The target is a DUF2023 domain-containing protein from Chlorobiaceae.

Target sequence: MKVLIHHIYEYRKGLRSLVMHTLPARFGEEATRKLRHYGIDYHIYDFGKSHINVFFGAPECVAVVRSICASKKLKALTPEEDFVLGSMLGYDIRKQCERYLKKCESAAIADPAMHKCA

Starting binder sequence: GISQRDQVLLNTAIFLIVSRARRSRRGPSRRDIRKLLRRVRRLKRRYGARETNEIVRAFFRIQEARMRPADRARLARALREVLS

Predicted complex (target, then binder):
């Protein structure tokens, strides 16, 4: 919980647009209660039995997370979805562009009908 | 340069308008286009036309594969007018 509180502070200072924080599932209610106290939008992504991912941040960023993660694993994101998620999480945009182009190149090999990437 | 926060919010806005346009038979709504253009105008005032144009084009290009050709043309035309 101390790490979550620090991430909330970073978000409130404007240093981050979206945070993903992994917690033991038993802390999920306490974590969401804290986020609601500060009026912060969030989404719980449950990928395991013992741990959860808490996404929180700007309303638009959380809306994207809900949309792209609703019924699929993070591994199944399209290159465009992966790119927007990485940018929201604060990764270097140049590195995210390189990752995007590499994913589009791999997708073109597997499915030649895919459009060329930037 | 353009702050990371402003870049992220622009990218997120473009992703959302494209997502809603895909679900709509008529493409992007006039309201969504106006909201996007207001954001781009704010960026242009703060950072200048050249920097804003570069980042808008880069982020828009990434979303092109998700758009019908007519919707892409409508959005591109609107963005060109604001960035001229």
């Amino acid at each position: 919980m101390k790490v979550l509180i620090h991430h909330i502070y970073e978000y409130r200072k404007g240093l981050r647009s979206l945070v993903m924080h992994t917690l033991p599932a038993r802390f999920g209610e306490e974590a969401t209660r804290k986020l609601r106290h500060y009026g912060i939008d969030y989404h719980i992504y449950d990928f395991g039995k013992s741990h959860i991912n808490v996404f929180f941040g700007a309303p638009e960023c959380v809306a994207v997370v809900r949309s792209i993660c609703a019924s699929k694993k993070l591994k199944a994101l399209t290159p465009e979805e992966d790119f927007v998620l990485g940018s929201m999480l604060g990764y270097d945009i140049r590195k995210q562009c390189e990752r995007y182009l590499k994913k589009c190149e791999s997708a073109a090999i597997a499915d030649p009908a895919m459009h060329k990437c930037a | 340069g353009i702050s990371q926060r402003d870049q992220v919010l622009l990218n997120t806005a473009i992703f959302l308008i494209v997502s809603r346009a895909r679900r709509s038979r008529r493409g992007p709504s006039r309201r969504d286009i106006r909201k996007l253009l207001r954001r781009v105008r704010r960026l242009k005032r703060r950072y200048g036309a050249r920097e804003t144009n570069e980042i808008v084009r880069a982020f828009f290009r990434i979303q092109e594969a998700r758009m019908r050709p007519a919707d892409r043309a409508r959005l591109a035309r609107a963005l060109r007018e604001v960035l001229s």

All structures and binding outcomes described here come from computation rather than experiment.

The first candidate, L9V+I62V, is predicted to be neutral. It shortens hydrophobic side chains in binder helices 1 and 3. Neither it nor the starting sequence is placed reliably on the target, so there are no contacts to compare. The starting sequence remains the working design.

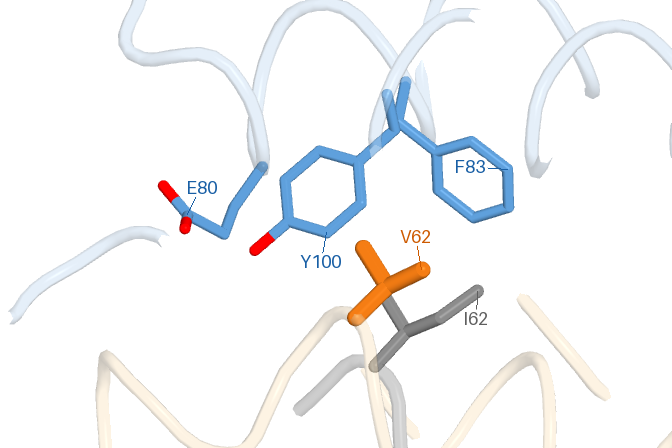
Binder mutation I62V with target Glu80, Phe83 and Tyr100; in close-ups, old side chains are gray, new ones orange and target residues blue. Only one of the repeated predictions is pictured each time, with dashes for its possible hydrogen bonds; the description keeps to bonds found in a majority of the models.

With Q7N, predicted binding is reduced. The amide side chain in helix 1 loses a methylene group, but the binding mode stays uncertain and offers no explanation.

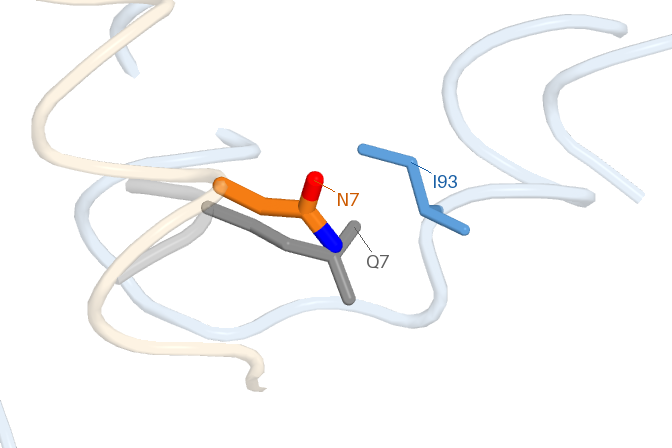
Binder mutation Q7N with target Ile93.

F15M+F59V is expected to be a weaker binder. It replaces aromatic rings in helices 1 and 3 with a flexible chain and a small branched one. Without a trustworthy model of the complex, neither can be tied to a lost contact.

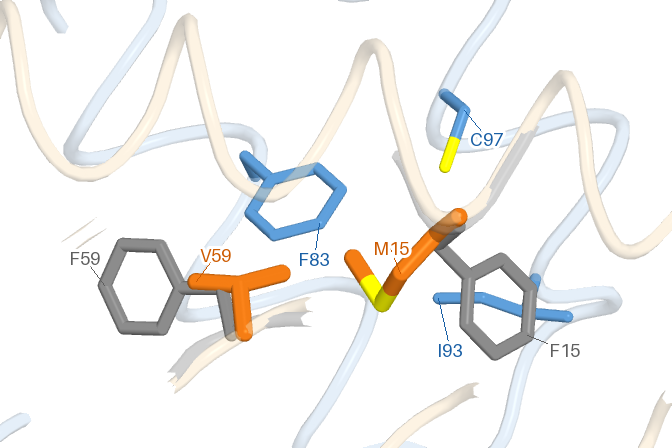
F15M+F59V with target Phe83, Ile93 and Cys97, the old binder superimposed on the new pose.

F15L alone is predicted to be deleterious. Leucine keeps binder position 15 hydrophobic, so the size or flat shape of the ring may matter, although the placement remains unresolved.

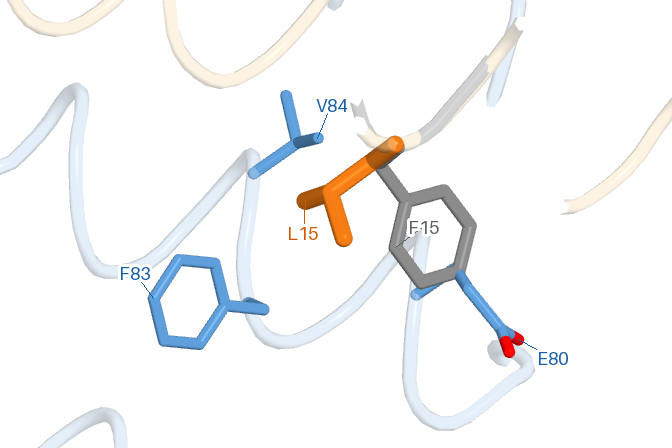
F15L with target Glu80, Phe83 and Val84, the old binder superimposed on the new pose.

Predicted binding is also reduced by F59M. Methionine is similar in bulk to phenylalanine but more flexible. A preference for a rigid ring at binder position 59 is plausible, though no dependable contacts confirm it.

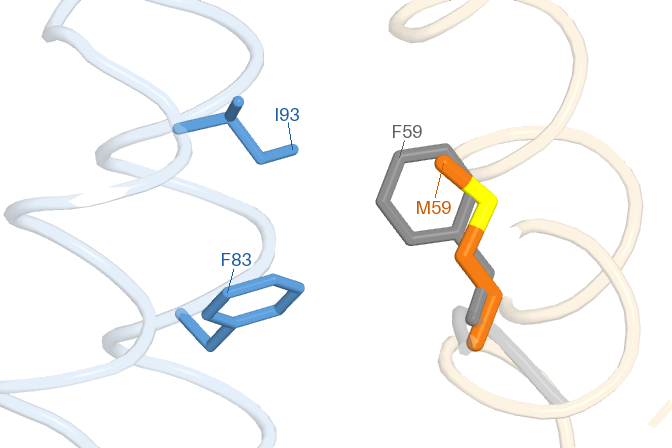
Binder mutation F59M with target Phe83 and Ile93.

I62L+R66E is expected to bind more weakly. It moves a side-chain branch and reverses a charge one turn away in helix 3. The complex is again too uncertain to interpret.

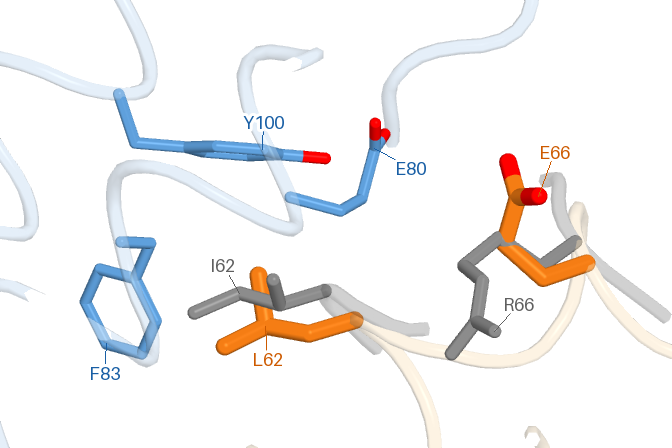
I62L+R66E in the binder, with target Glu80, Phe83 and Tyr100.

On its own, I62L is predicted to be deleterious, so the preceding loss need not come from the charge reversal. Branching close to the backbone, shared by isoleucine and valine, may suit binder position 62, but there is still no reliable pose to check.

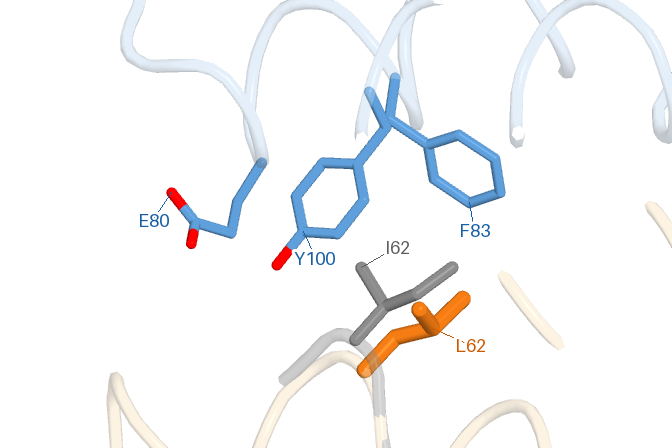
Binder mutation I62L with target Glu80, Phe83 and Tyr100.

A58L+R61F+A65R is expected to be a much stronger binder. A well-defined complex now emerges, with all three helix 3 mutations touching the target. Binder Leu58 packs against target Cys97, binder Phe61 rests on target Cys117 and Ala118, and binder Arg65 forms a salt bridge with target Glu80. Added hydrophobic surface and a complementary charge probably anchor the helix, although the individual contributions are not separated. This becomes the working design.

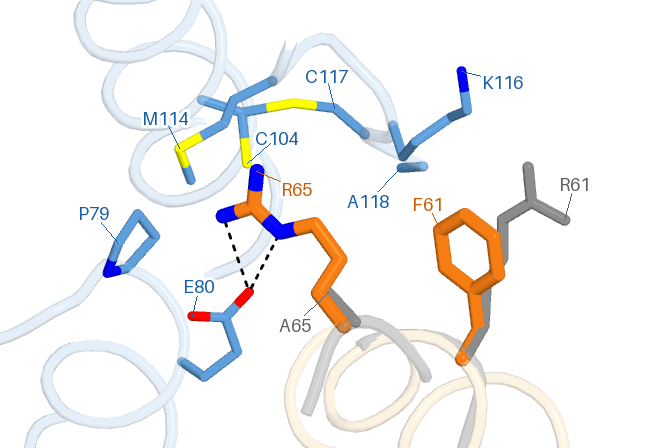
Binder mutations A65R and R61F with target residues including Glu80, Cys117 and Ala118.

For F15L+L58M+F59M, predicted binding is greatly reduced. In the working design, binder Phe15 lies against target Val64, Ile68, Glu81 and Val84, while binder Phe59 meets target Phe83 and Ile93. With both rings and binder Leu58 replaced, the defined pose disappears. The earlier single mutations suggest that losing the rings contributes; the effect of L58M is unknown.

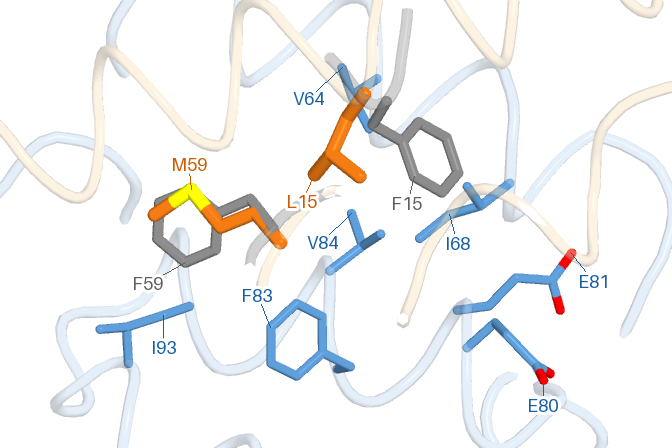
Binder mutations F15L and F59M with target residues including Val64, Phe83, Val84 and Ile93.

R65Q is predicted to be deleterious. The salt bridge to target Glu80 is lost, and binder Gln65 only grazes target Glu80, Tyr100, Lys116 and Ala118. Glutamine is polar but shorter and uncharged, which suggests that this site rewards the positive charge and reach of arginine.

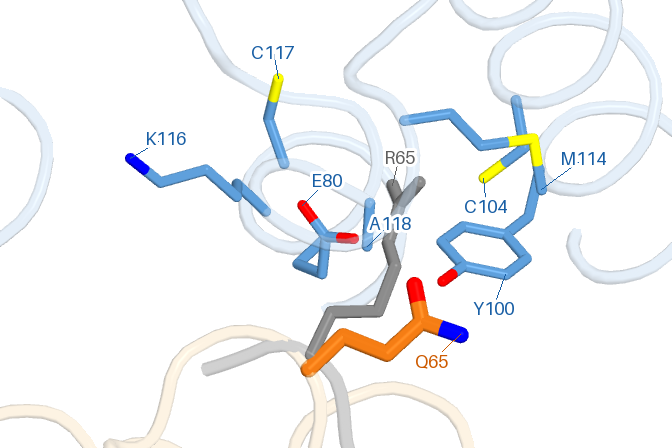
Binder mutation R65Q with target residues including Glu80, Tyr100, Lys116 and Ala118.

With N11L, predicted binding is improved. Binder Asn11, in helix 1, touches target Phe83 and hydrogen-bonds to target Ser87. Leucine gives up that bond but packs against both Phe83 and Val84, apparently a better match for this nonpolar patch. Elsewhere, binder Gln7, Thr12 and Ser19 gain contacts with target Ile93, Cys61 and Ser67, respectively, while binder Gln4 loses a hydrogen bond to the target Gly90 backbone. N11L joins the working design.

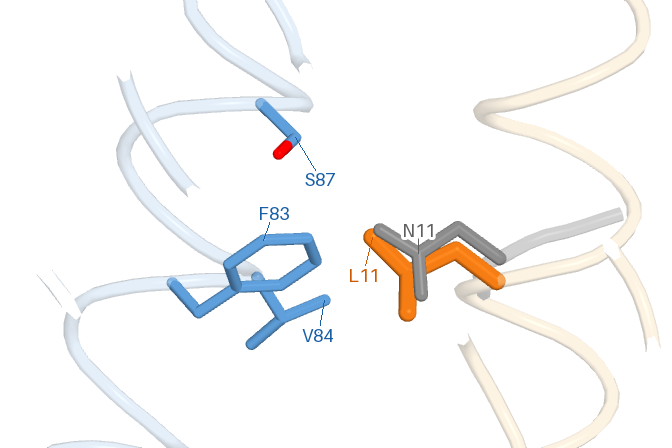
Binder mutation N11L with target Phe83, Val84 and Ser87.

F15Y+S19A leaves predicted binding essentially unchanged. Binder Tyr15 keeps the ring against target Val64 and Val84 but no longer packs against Ile68 or Glu81. Binder Ala19, lacking a hydroxyl, loses the hydrogen bond to target Ser67 and makes only marginal contact. These interactions may be dispensable, or the two mutations may offset each other. Neither is adopted here.

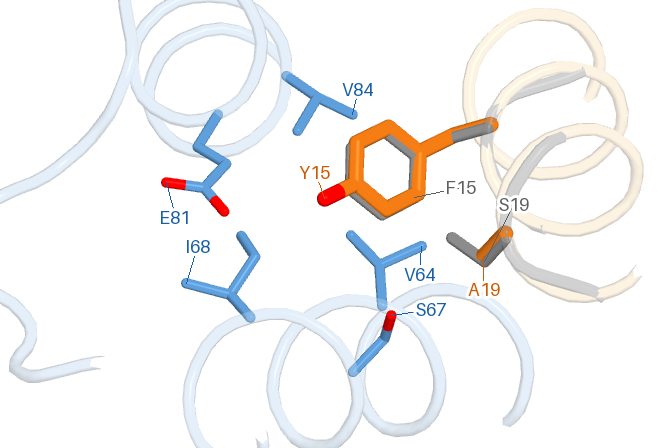
F15Y+S19A in the binder, with target Val64, Ser67, Ile68, Glu81 and Val84.

V8S is expected to be a weaker binder. In helix 1, it trades packing against target Met88 for a hydrogen bond to target loop residue Ser17. Binder Gln4 regains target Gly90, but binder Gln7 leaves target Ile93 and binder Ser19 loses its bond to target Ser67. The new polar contacts probably do not repay the lost hydrophobic burial.

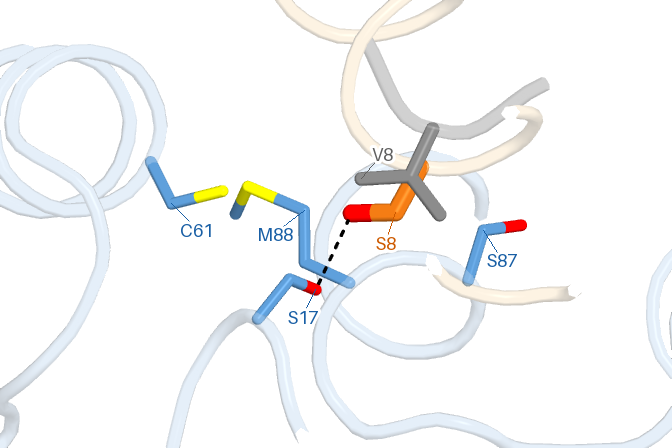
Binder mutation V8S with target Ser17, Cys61, Ser87 and Met88.

T12A+F15Y is predicted to be beneficial. Binder Thr12 contacts target Glu60, Cys61, Val64 and Met88, whereas Ala12 touches only Glu60. Binder Tyr15 again sits on target Val64 and Val84. The hydrogen bond from binder Ser19 to target Ser67 is lost, but binder Arg39, in helix 2, gains a salt bridge with target Glu60. The smaller, helix-favoring alanine may let the binder settle into this arrangement, although T12A is not tested alone. Both mutations enter the working design.

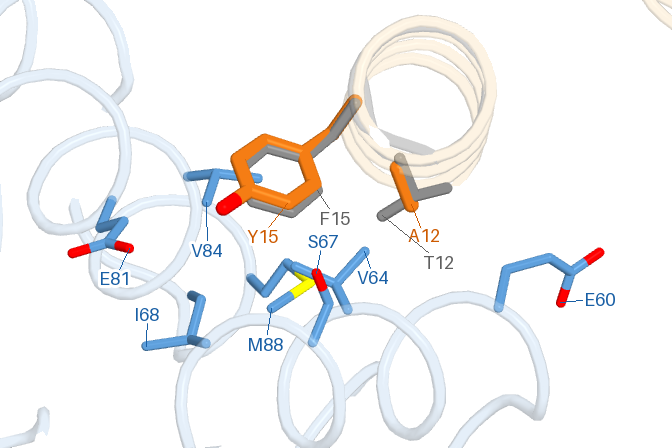
Binder mutations F15Y and T12A with target residues including Glu60, Val64, Val84 and Met88.

Q4R+L58P is expected to be a much weaker binder. Binder Arg4 keeps the glutamine's hydrogen bond to the target Tyr91 backbone and its packing against Ile93, and adds contacts with Gly90. Binder Leu9 also reaches target Glu60. However, binder Pro58 touches target Cys117 instead of Cys97. Proline lacks the backbone NH needed within a helix, so disruption of helix 3 is a likely cause, though Q4R cannot be excluded.

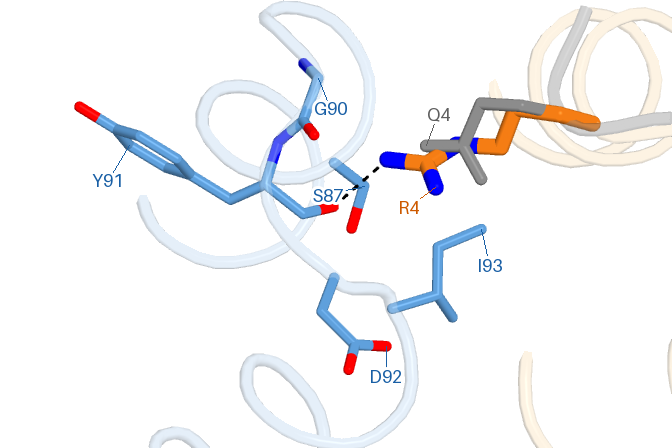
Binder mutation Q4R with target Ser87, Gly90, Tyr91, Asp92 and Ile93.

With Q7W+L11I+R65Y, predicted binding is sharply reduced. Binder Trp7 extends from target Ile93 to Phe83 and Cys97 and hydrogen-bonds to Ser87, while binder Ile11 retains target Phe83 and Val84 and adds Ser87. Binder Tyr15 and Ile62 gain contacts with target Ser67 and Glu80, respectively. However, binder Tyr65 merely rests against target Glu80, losing the salt bridge and the Cys117 contact. Binder Ala12 and Arg39 also disengage from target Glu60, and binder Leu58 from target Cys97. Losing both salt bridges probably outweighs the added packing, consistent with R65Q, but no single mutation can be held responsible.

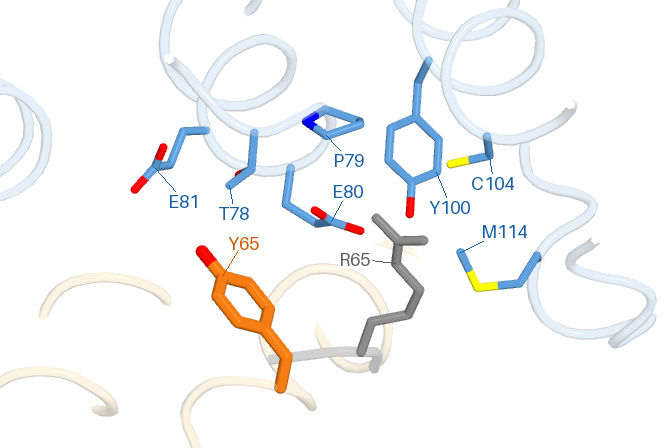
Binder mutation R65Y with target residues including Pro79, Glu80, Glu81 and Tyr100.

The best design overall carries N11L+T12A+F15Y+A58L+R61F+A65R. It has a confidently modelled interface and is expected to be a much stronger binder than the starting sequence.

Final binder sequence: GISQRDQVLLLAAIYLIVSRARRSRRGPSRRDIRKLLRRVRRLKRRYGARETNEIVRLFFFIQERRMRPADRARLARALREVLS

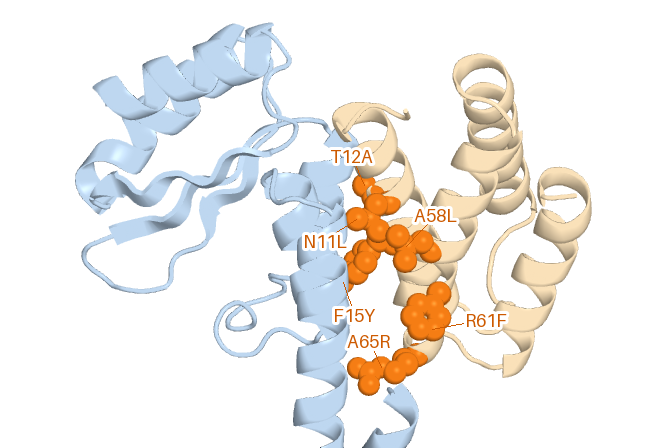
The final complex, with the target pale blue, the binder pale orange and side chains differing from the start as orange spheres.

For this target, the predictions favor hydrophobic packing from binder helices 1 and 3, flanked by arginines paired with target glutamates. On helix 1, they favor nonpolar Val8 against target Met88, Leu11 against target Phe83 and Val84, and an aromatic ring at position 15 over target Val64 and Val84. Small binder Ala12 is favored in combination with Tyr15. Binder Leu16 covers target Glu60, Ala63 and Val64, while binder Gln4 and Gln7 meet target Ile93, with Gln4 also bonding to the target Tyr91 backbone.

On helix 3, the preferred residues are Leu58 against target Cys97, Phe59 against target Phe83 and Ile93, and Ile62 against target Phe83 and Tyr100. Binder Phe61 arrives with the large predicted gain but is not among the final contacts, so its role is uncertain. Binder Arg65 pairs with target Glu80, which binder Arg66 also touches, and helix 2 supplies Arg39 for target Glu60.

The predictions argue against removing the rings at binder positions 15 and 59, placing small polar residues at 8 or 11, substituting asparagine at 7 or leucine at 62, and neutralizing position 65. Proline within helix 3 is probably also best avoided, and extra contacts alone do not ensure better predicted binding.